# Exploring replacements in an antibody against SixA

The target is phosphohistidine phosphatase SixA from Cellvibrionaceae: MELFVLRHGHAEAEASSDSLRPLSATGAKEIAEIYSKCSDSLANVELILVSPYVRAQQTLSTLTDLSPHLQNVPQQTTTLLVPGASSMAIIDYLYTQATECSVGSILLVSHQPLVGTLVDSLCNLDPGCYRMGTAAMASIDADVVAAGCAELRWLRHP

The starting antibody Fv, with each chain numbered sequentially: VH: EVQLVESGGGLVQPGGSLRLSCAASGFTENYLRMHWVRQAPGKGLEWVAYILSDANIRSYADSVKGRFTISADTSKNTAYLQMNSLRAEDTAVYYCARRRERNRRNPRAPIGRAFAYWGQGTLVTVSS VL: DIQMTQSPSSLSASVGDRVTITCRASQSIILLLAWYQQKPGKAPKLLIYSASNLQSGVPSRFSGSRSGTDFTLTISSLQPEDFATYYCQQNFYRSRTFGQGTKVEIK

Predicted complex (target, then binder):
């Protein structure tokens, strides 16, 4: 399986609640920049998983507005990708998609701290050996979708 | 065609320094991942160091930590191993090696992590 | 650190023999083990990756298997070109540890 882990773009600081904080203009620019660096890699994405939080949803809509291919990829909104979610829970779900649904390439749109713990867990990396800034994208090769069983292919920033 | 070519080996006195190069060609990736593996005369293979250039991730064997530094110049598709404070036990043939790229024609095929590509090696001799 | 223990250290066999080399990991590496062949004066050549997957261009007489932390390389019918030293390597930890090697000689 091929995994792409995208942290949402820069978001406004003010909203009625954290889950409603919208993507900023800076964030939209960041998404355009990361897409320009990753567009060829994303051409094979078969499924998109996205956090229900407004900034993640807007990150995805900004990305799909730029990408003819991603506009036609099935999307699932899931609480498995909210900031405080368990990396083990999303890993188990990804394993199911790979083995039972034969999905070969997935884009995840999520938040810190989850994106950092997910990449660390899958790739057996020490905390703090890299940074997931806003709109950063990690590409992961996972012949087996399980903790320690994947390899970081690249990490790119806007 | 994929190739890895090491250079920079030679004779050096204990406490001296050398810089090895590994030039990579035939890969389609625009980042560099590379391992160094060494083999002392008549001995087995020893993993030495790793770099993933885009993520600035580096790791070293305990036997070389603090003395060796791995780096990369992605514009030249070249990895480097800076070897300082060399000791007699560092005498070896030094190989660069890496795993294969994802097959774009069969993107579901397993890639593995094993070293599918090796250079022919460069000899480092540390002797008085 | 993880240790990879190969056995035997050397063996002698005749052309046509079935040859078995074992490798034990001191900790779980799941299936992430590779086997390499090395001939004198040459770089190592990948034979098997992820315990049992045959590398492209490698003859089908080579096979790999796993039982827990014990891994086996089998050559079903030894050929004259199979004289070499064989190494296992764990691919789970970033340290990529090799076994000490097994030298295969003709009787």
């Amino acid at each position: 399986m091929e995994l792409f882990v995208l942290r949402h773009g820069h978001a406004e600081a003010e909203a009625s609640s954290d889950s409603l904080r919208p993507l900023s203009a800076t964030g939209a620019k960041e998404i355009a920049e990361i897409y320009s660096k990753c567009s060829d890699s994303l051409a094979n994405v078969e499924l998109i998983l996205v956090s229900p939080y407004v900034r993640a949803q807007q990150t995805l809509s900004t990305l799909t507005d730029l990408s003819p291919h991603l506009q036609n990829v099935p999307q699932q909104t899931t609480t498995l990708l909210v900031p405080g979610a368990s990396s083990m829970a999303i890993i188990d779900y990804l394993y199911t998609q790979a083995t039972e649904c034969s999905v070969g390439s997935i884009l995840l749109v999520s938040h810190q701290p989850l994106v950092g713990t997910l990449v660390d867990s899958l790739c057996n990396l020490d905390p703090g050996c890299y940074r997931m800034g806003t709109a950063a994208m990690a590409s992961i090769d996972a012949d087996v979708v399980a903790a320690g069983c994947a390899e970081l292919r690249w990490l790119r920033h806007p | 065609e994929v190739q890895l070519v090491e250079s920079g080996g030679g004779l050096v006195q204990p406490g001296g320094s050398l810089r090895l190069s590994c030039a990579a060609s035939g890969f389609t990736e625009n980042y560099l991942r590379m391992h160094w593996v060494r083999q002392a005369p008549g001995k087995g293979l020893e993993w030495v160091a790793y770099i993933l250039s885009d993520a600035n991730i580096r790791s070293y064997a305990d036997s070389v930590k603090g003395r060796f530094t791995i780096s990369a110049d992605t514009s030249k598709n070249t990895a480097y191993l800076q070897m300082n404070s060399l000791r007699a036990e560092d005498t070896a043939v030094y190989y660069c090696a890496r795993r294969r790229e994802r097959n774009r024609r069969n993107p579901r095929a397993p890639i593995g992590r094993a070293f599918a590509y090796w250079g022919q090696g460069t000899l480092v001799t540390v002797s008085s | 650190d993880i240790q990879m223990t190969q056995s035997p250290s050397s063996l002698s066999a005749s052309v046509g023999d079935r040859v078995t080399i074992t490798c034990r990991a001191s900790q779980s590496i799941i299936l992430l083990l590779a086997w390499y062949q090395q001939k004198p004066g040459k770089a190592p050549k990948l034979l098997i990756y992820s315990a049992s997957n045959l590398q492209s261009g490698v003859p089908s007489r080579f096979s790999g298997s796993r039982s827990g932390t014990d891994f086996t390389l089998t050559i079903s019918s030894l050929q004259p070109e199979d004289f070499a030293t064989y190494y296992c390597q764990q691919n789970f930890y970033r340290s990529r540890t090799f076994g000490q090697g097994t030298k295969v000689e003709i009787k």

Every structure here, like every gain, loss or tie, is computed rather than measured.

## Round 1: heavy-chain L32P, light-chain F92Y

Problem: Heavy-chain Leu32 has no steady target contact, while light-chain Phe92 rests on target Gly148. What do proline and tyrosine do here?

Solution: The pair is predicted to improve binding and becomes the running best. Pro32 makes no lasting contact, and Tyr92 only grazes target Ala147, Gly148 and Cys149. The benefit may be indirect, since heavy-chain Glu29 gains a salt bridge to target Arg153.

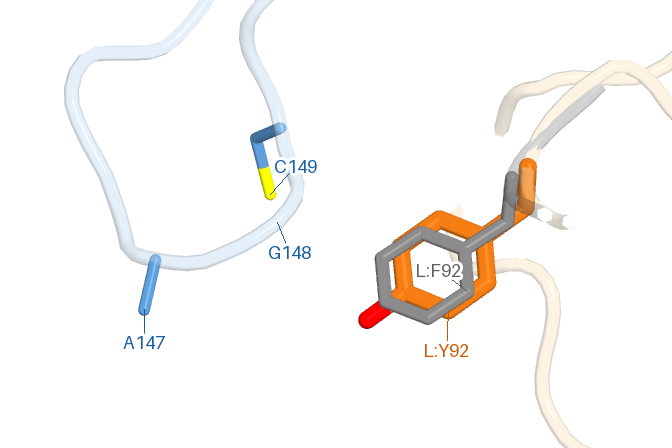
Light-chain F92Y, old side chain gray and new orange, beside target Ala147, Gly148 and Cys149 in blue. In every panel, a dashed line is a polar contact in that particular model; the text counts only contacts that most of the models share.

## Round 2: heavy-chain D54F and I111F

Problem: Heavy-chain Asp54 touches target Leu155. Heavy-chain Ile111 packs against target Asp141, and its backbone hydrogen-bonds to Asp143. Do aromatic rings suit these sites?

Solution: Predicted affinity falls sharply. Phe54 lies against target Leu152, Arg153 and Trp154, while Phe111 spans Asp141 to Asp143 and keeps the backbone bond. This broader packing leaves the loss unexplained.

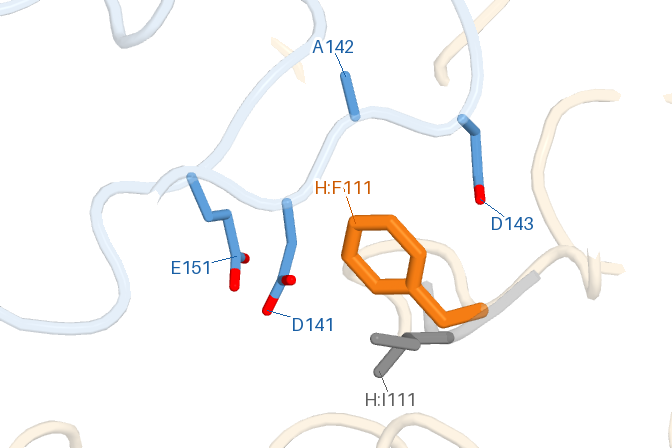
Heavy-chain I111F with target Asp141, Ala142, Asp143 and Glu151.

## Round 3: heavy-chain G112D, light-chain Y92W

Problem: The backbone of heavy-chain Gly112 bonds to target Asp143, and light-chain Tyr92 brushes target Ala147 to Cys149. How do larger residues fare?

Solution: The variant ranks far lower, and no reliable binding pose emerges. An aspartate beside target Asp143 could cause repulsion, although the bulky tryptophan may also contribute.

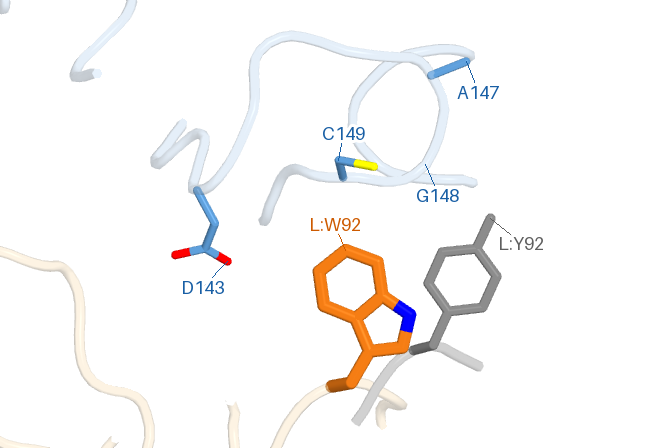
Light-chain Y92W with target Asp143, Ala147, Gly148 and Cys149.

## Round 4: heavy-chain D54N, N56D and I111T, light-chain R94K

Problem: Heavy-chain Asp54 meets target Leu155, Asn56 grazes target Cys129, and Ile111 engages target Asp141 and Asp143. Light-chain Arg94 forms a salt bridge with target Asp126. What follows when sizes change only modestly?

Solution: The set underperforms badly in silico, leaving the antibody's placement uncertain. Reduced packing at position 111 or the relocated negative charge might be responsible.

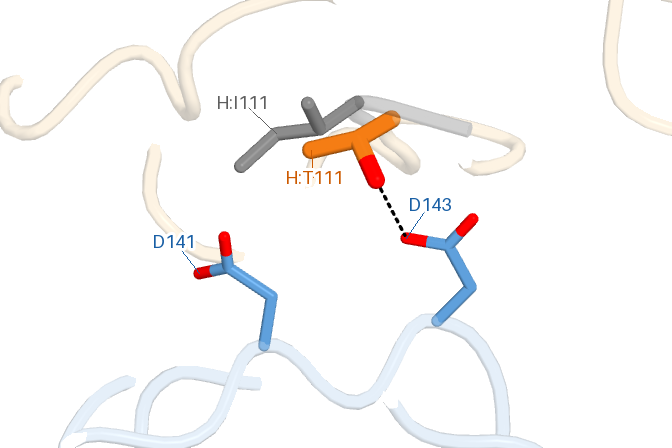
Heavy-chain I111T with target Asp141 and Asp143.

## Round 5: heavy-chain I57L and R113K

Problem: Heavy-chain Ile57 sits against target Leu125, Cys129 and Tyr130. Heavy-chain Arg113 bonds to the target backbone from Gly148 to Ala150 and touches Glu151. Do such conservative replacements matter?

Solution: Predicted affinity rises, and both enter the running best. Leu57 keeps the same partners, while Lys113 bonds to Gly148 and Ala150 and packs against Ala150 and Glu151. Light-chain Tyr92 also gains a hold on target Asn124. Similar chemistry in a different shape may let the interface settle more snugly.

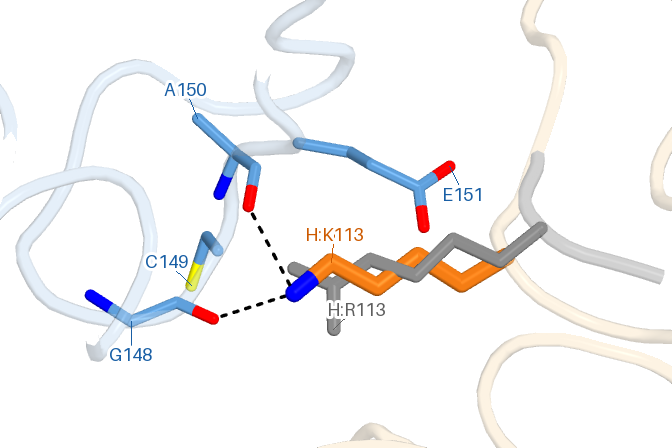
Heavy-chain R113K with target Gly148 through Glu151.

## Round 6: heavy-chain K113R, light-chain I30V

Problem: Heavy-chain Lys113 engages target Gly148, Ala150 and Glu151, and light-chain Ile30 leans on target Cys149. What happens when arginine returns and the isoleucine shrinks?

Solution: This design ranks lower. Arg113 keeps the backbone bonds but packs against Cys149 in place of Ala150, and Val30 still reaches Cys149. Alongside round 5, this suggests that lysine fits better, though neither round isolates it.

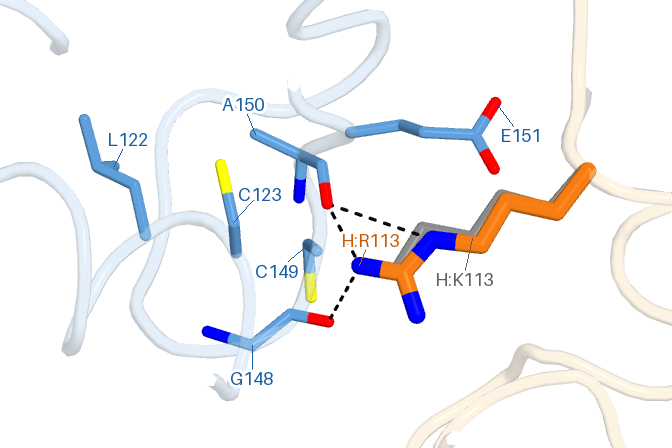
Heavy-chain K113R with target Gly148 through Glu151.

## Round 7: heavy-chain R33P and R99Y

Problem: Heavy-chain Arg33 pairs with target Glu151 and touches Arg153, while heavy-chain Arg99 forms salt bridges with target Asp141 and Glu151. How do neutral residues compare?

Solution: Together they are predicted to impair binding. Pro33 rests on Arg153 and Tyr99 on Glu151, without the salt bridges. Removing both charges probably leaves this acidic patch less well matched.

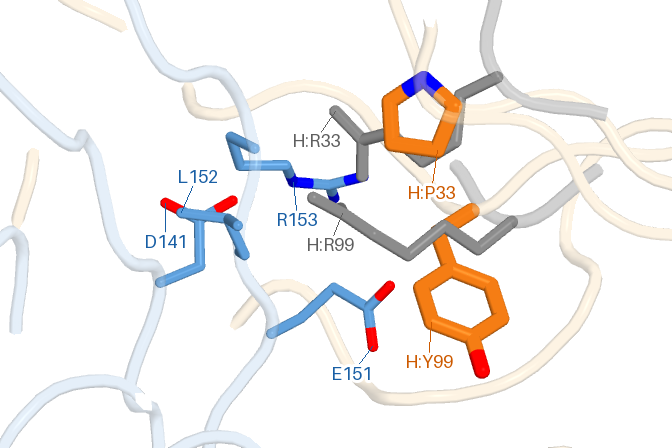
Heavy-chain R33P and R99Y with target Asp141, Glu151, Leu152 and Arg153.

## Round 8: heavy-chain Y31G and R33P, light-chain L31F and Y93K

Problem: Heavy-chain Tyr31 skims target Arg156, and heavy-chain Arg33 engages target Glu151 and Arg153. Light-chain Leu31 has no stable partner, and light-chain Tyr93 grazes target Asn124. Where does this combination rank?

Solution: It ranks higher and becomes the running best. Phe31 now packs against target Val144 and Cys149, and Pro33 against Glu151, while Gly31 and Lys93 merely brush Arg153 and Asn124, respectively. Heavy-chain Arg102 adds a salt bridge to target Asp143. Covering a hydrophobic patch with a ring plausibly helps, but no replacement can be credited alone.

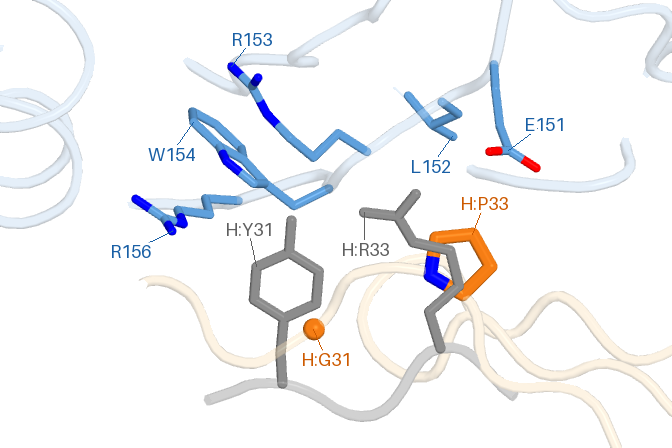
Heavy-chain R33P and Y31G with target Glu151 through Trp154 and Arg156.

## Round 9: heavy-chain R104Y and G112A

Problem: Heavy-chain Arg104 pairs with target Glu2 and bonds to Ser41, but lies near the target's positive Arg153. Heavy-chain Gly112 bonds to target Asp143. What comes of removing a charge and adding a methyl group?

Solution: Predicted affinity falls. Tyr104 hydrogen-bonds to Glu2 and Arg153, and Ala112 retains the backbone bond. Losing the salt bridge may outweigh the relief from repulsion, or alanine may strain the loop.

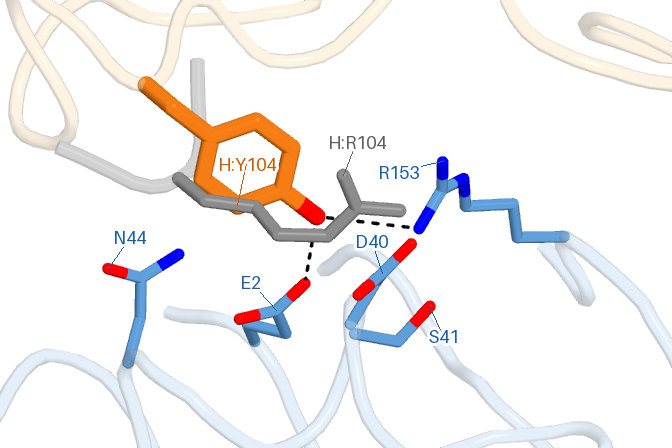
Heavy-chain R104Y with target Glu2, Ser41 and Arg153.

## Round 10: heavy-chain L57F, R104H and K113F, light-chain S50R

Problem: Heavy-chain Leu57 touches target Leu125 and Cys129, Arg104 holds target Glu2 and Ser41, and Lys113 meets target Ala150 and Glu151. Light-chain Ser50 just reaches target Asp143. How do rings and a new arginine perform?

Solution: They are predicted to impair binding severely. Phe57 and Phe113 broaden their packing, and Arg50 pairs with Asp143. However, His104 offers Glu2 a hydrogen bond instead of a salt bridge, and Phe113 loses the bond to Ala150. Extra packing seems a poor substitute for these polar links.

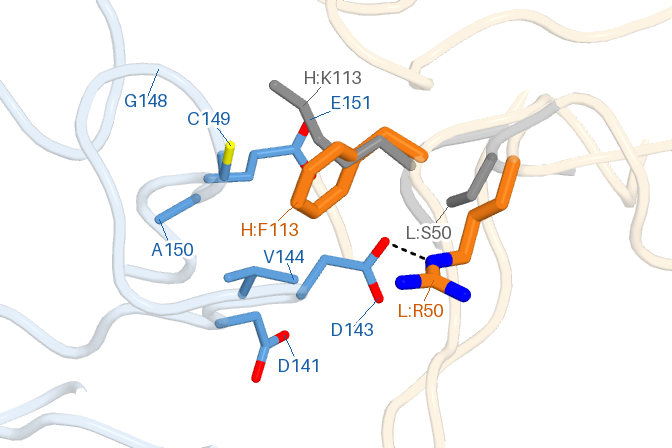
Heavy-chain K113F and light-chain S50R with target Asp143, Cys149, Ala150 and Glu151.

## Round 11: heavy-chain P33Y, R108T and G112K, light-chain F31E

Problem: Heavy-chain Pro33 touches target Glu151, Arg108 engages target Glu46, Ser102 and Gly104, and Gly112 bonds to target Asp143. Light-chain Phe31 covers target Val144 and Cys149. What does redistributing bulk and charge do?

Solution: The design ranks far lower and cannot be placed confidently on the target. Possible causes include removing Glu46's partner, crowding the glycine site and putting a carboxylate on a hydrophobic patch.

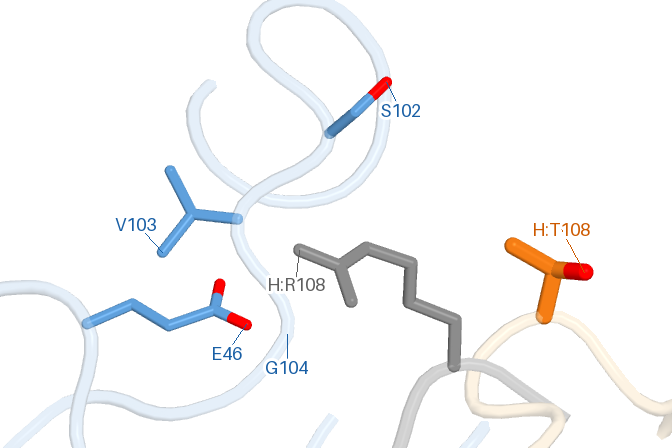
Heavy-chain R108T with target Glu46, Ser102, Val103 and Gly104.

## Round 12: heavy-chain K113H, light-chain R94G

Problem: Heavy-chain Lys113 bonds to the backbone of target Ala150 and lies along Glu151, while light-chain Arg94 rests on target Leu125. How do shorter residues fare?

Solution: Predicted affinity falls steeply. His113 abandons Ala150 for target Asp141, and Gly94 only skims target Asn124 and Gly148. The longer, positive side chains probably supply reach and charge that these replacements lack.

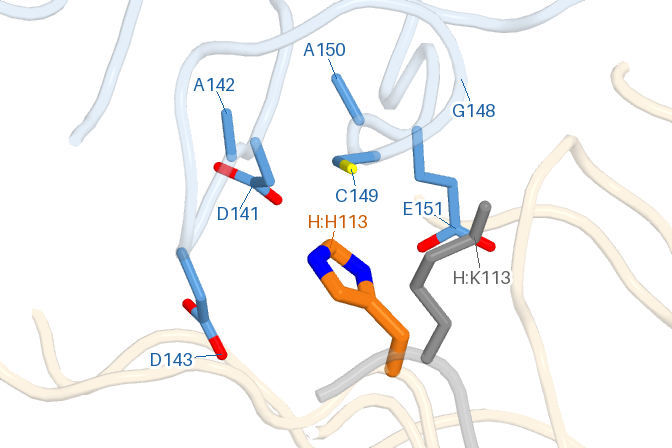
Heavy-chain K113H with target Asp141, Ala150 and Glu151.

## Round 13: heavy-chain L57M, R108Y, P110L and I111H

Problem: Heavy-chain Leu57 touches target Leu125 and Cys129, and Arg108 pairs with target Glu46. Heavy-chain Pro110 and Ile111 pack against target Asp143 and Asp141, respectively. What results from changing them together?

Solution: The variant underperforms by a wide margin in silico. Met57 and Leu110 preserve their packing, but Tyr108 only grazes target Ser102, and His111 keeps just its backbone bond to Asp143. The lost Glu46 salt bridge and Asp141 packing are likely contributors.

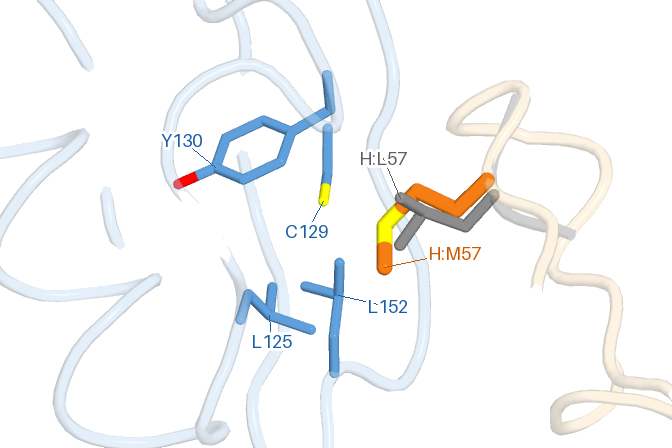
Heavy-chain L57M with target Leu125, Cys129, Tyr130 and Leu152.

## Round 14: heavy-chain R99Y, A109Q and I111N, light-chain Y49E

Problem: Heavy-chain Arg99 bridges target Asp141 and Glu151, Ala109 brushes target Asp143, and Ile111 packs against target Asp141. Light-chain Tyr49, in the framework, makes no steady contact. Which way does the prediction move?

Solution: Predicted affinity falls a long way. Tyr99 touches Glu151, Asn111 trades packing for a hydrogen bond to Asp141, and neither Gln109 nor Glu49 finds a lasting partner. A more negative antibody may suit this acidic surface poorly, and losing Ile111 may again be costly.

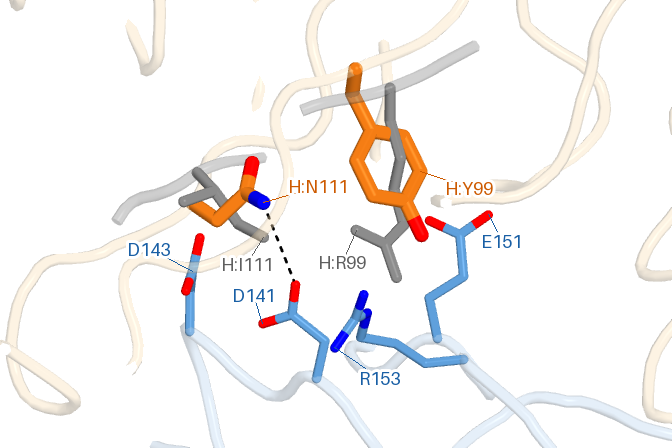
Heavy-chain R99Y and I111N with target Asp141, Asp143, Glu151 and Arg153.

## Round 15: heavy-chain E29L and P32I

Problem: Heavy-chain Glu29 hydrogen-bonds to target Ser41 and Trp154 and pairs with Arg153, which heavy-chain Pro32 lightly touches. Do branched hydrophobic residues suit this loop?

Solution: The pair ranks far lower, with no dependable pose. Leucine cannot reproduce glutamate's polar bonds, and removing proline may change the loop's shape.

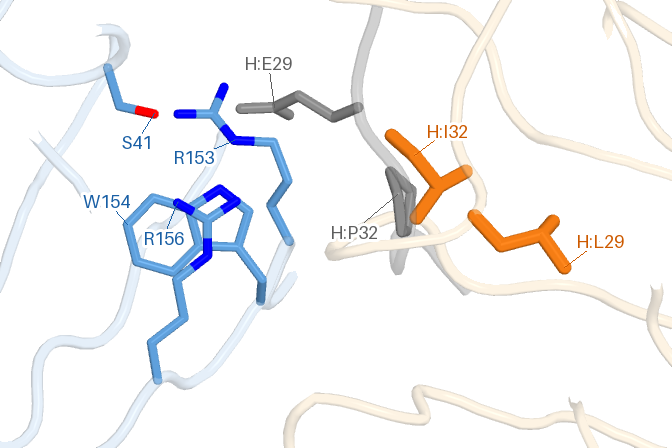
Heavy-chain E29L and P32I, laid onto the earlier design's pose, with target Ser41, Arg153, Trp154 and Arg156.

## Round 16: heavy-chain R99A and P107H

Problem: Heavy-chain Arg99 forms salt bridges with target Asp141 and Glu151. Heavy-chain Pro107 shares a backbone bond with target Met1 and touches Gly104. What do alanine and histidine change?

Solution: Predicted affinity stays about level, and the running best is unchanged. Ala99 loses contact, while His107 bonds to target Glu46 and still touches Gly104. Either histidine compensates, or Arg99 matters less than its salt bridges suggest.

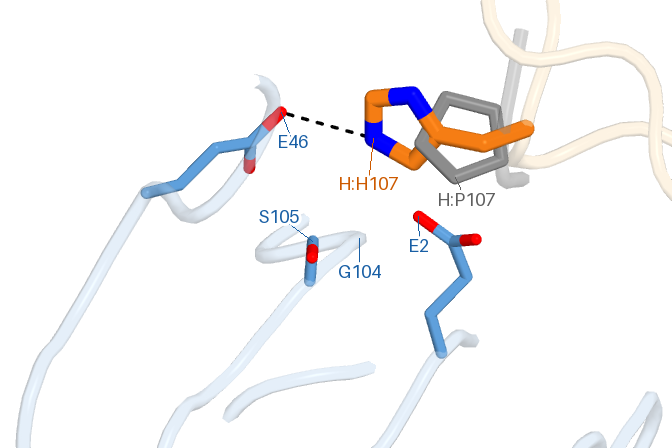
Heavy-chain P107H with target Glu2, Glu46, Gly104 and Ser105.

## Round 17: heavy-chain R102G, light-chain Y92F

Problem: Heavy-chain Arg102 contacts target Met1 and Glu2 and pairs with Asp141 and Asp143. Light-chain Tyr92 holds target Asn124 through packing and a backbone bond. What does trimming both do?

Solution: The trimmed design underperforms in silico. Phe92 preserves the Asn124 contacts, whereas Gly102 keeps none of arginine's, making R102G the likelier cause.

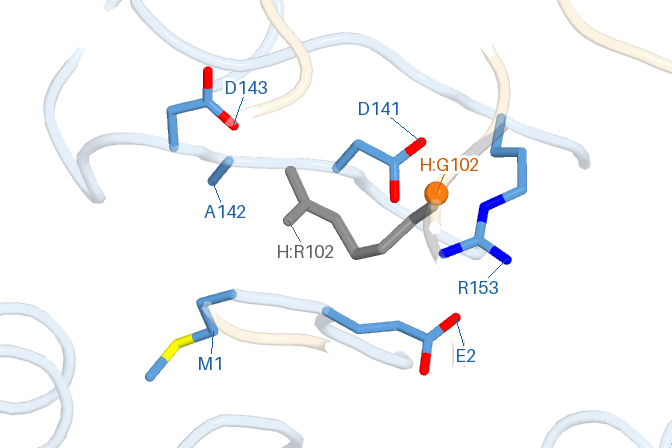
Heavy-chain R102G with target Met1, Glu2, Asp141 and Asp143.

## The final design and what SixA wants

The overall best comes from round 8 and ranks far higher than the start. It carries heavy-chain Y31G, L32P, R33P, I57L and R113K, with light-chain L31F, F92Y and Y93K.

Its sequence is: VH: EVQLVESGGGLVQPGGSLRLSCAASGFTENGPPMHWVRQAPGKGLEWVAYILSDANLRSYADSVKGRFTISADTSKNTAYLQMNSLRAEDTAVYYCARRRERNRRNPRAPIGKAFAYWGQGTLVTVSS VL: DIQMTQSPSSLSASVGDRVTITCRASQSIIFLLAWYQQKPGKAPKLLIYSASNLQSGVPSRFSGSRSGTDFTLTISSLQPEDFATYYCQQNYKRSRTFGQGTKVEIK

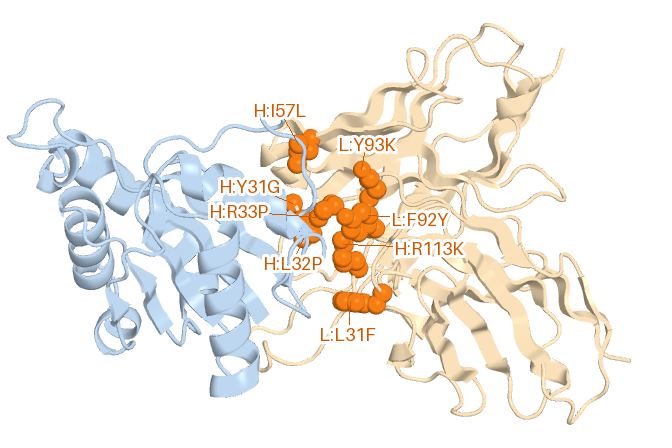
The final complex, target pale blue and antibody pale orange, with side chains that differ from the start as orange spheres.

The predictions favor a positively charged heavy-chain CDR3 loop facing the target's acids. In the confidently modelled interface, its Arg102 pairs with target Asp141 and Asp143, Arg104 with target Glu2, and Arg108 with target Glu46, while Lys113 reaches the backbone of target Ala150. Heavy-chain Ile111 and Gly112 bond through their backbones to target Asp143. Every variant replacing either ranks lower, though always alongside other changes.

Around this loop, the predictions favor hydrophobic side chains on hydrophobic patches: heavy-chain Leu57 on target Leu125 and Cys129, and light-chain Phe31 on target Val144 and Cys149. They also favor an acid at heavy-chain position 29, facing target Arg153, with proline nearby at heavy-chain position 32.

They argue against trading well-placed polar bonds for bulk, enlarging heavy-chain Gly112, or adding negative charge near the target's acids. Contacts alone are an imperfect guide, since broader packing can accompany a steep predicted loss, and the salt bridges of heavy-chain Arg33 and Arg99 appear dispensable in some combinations.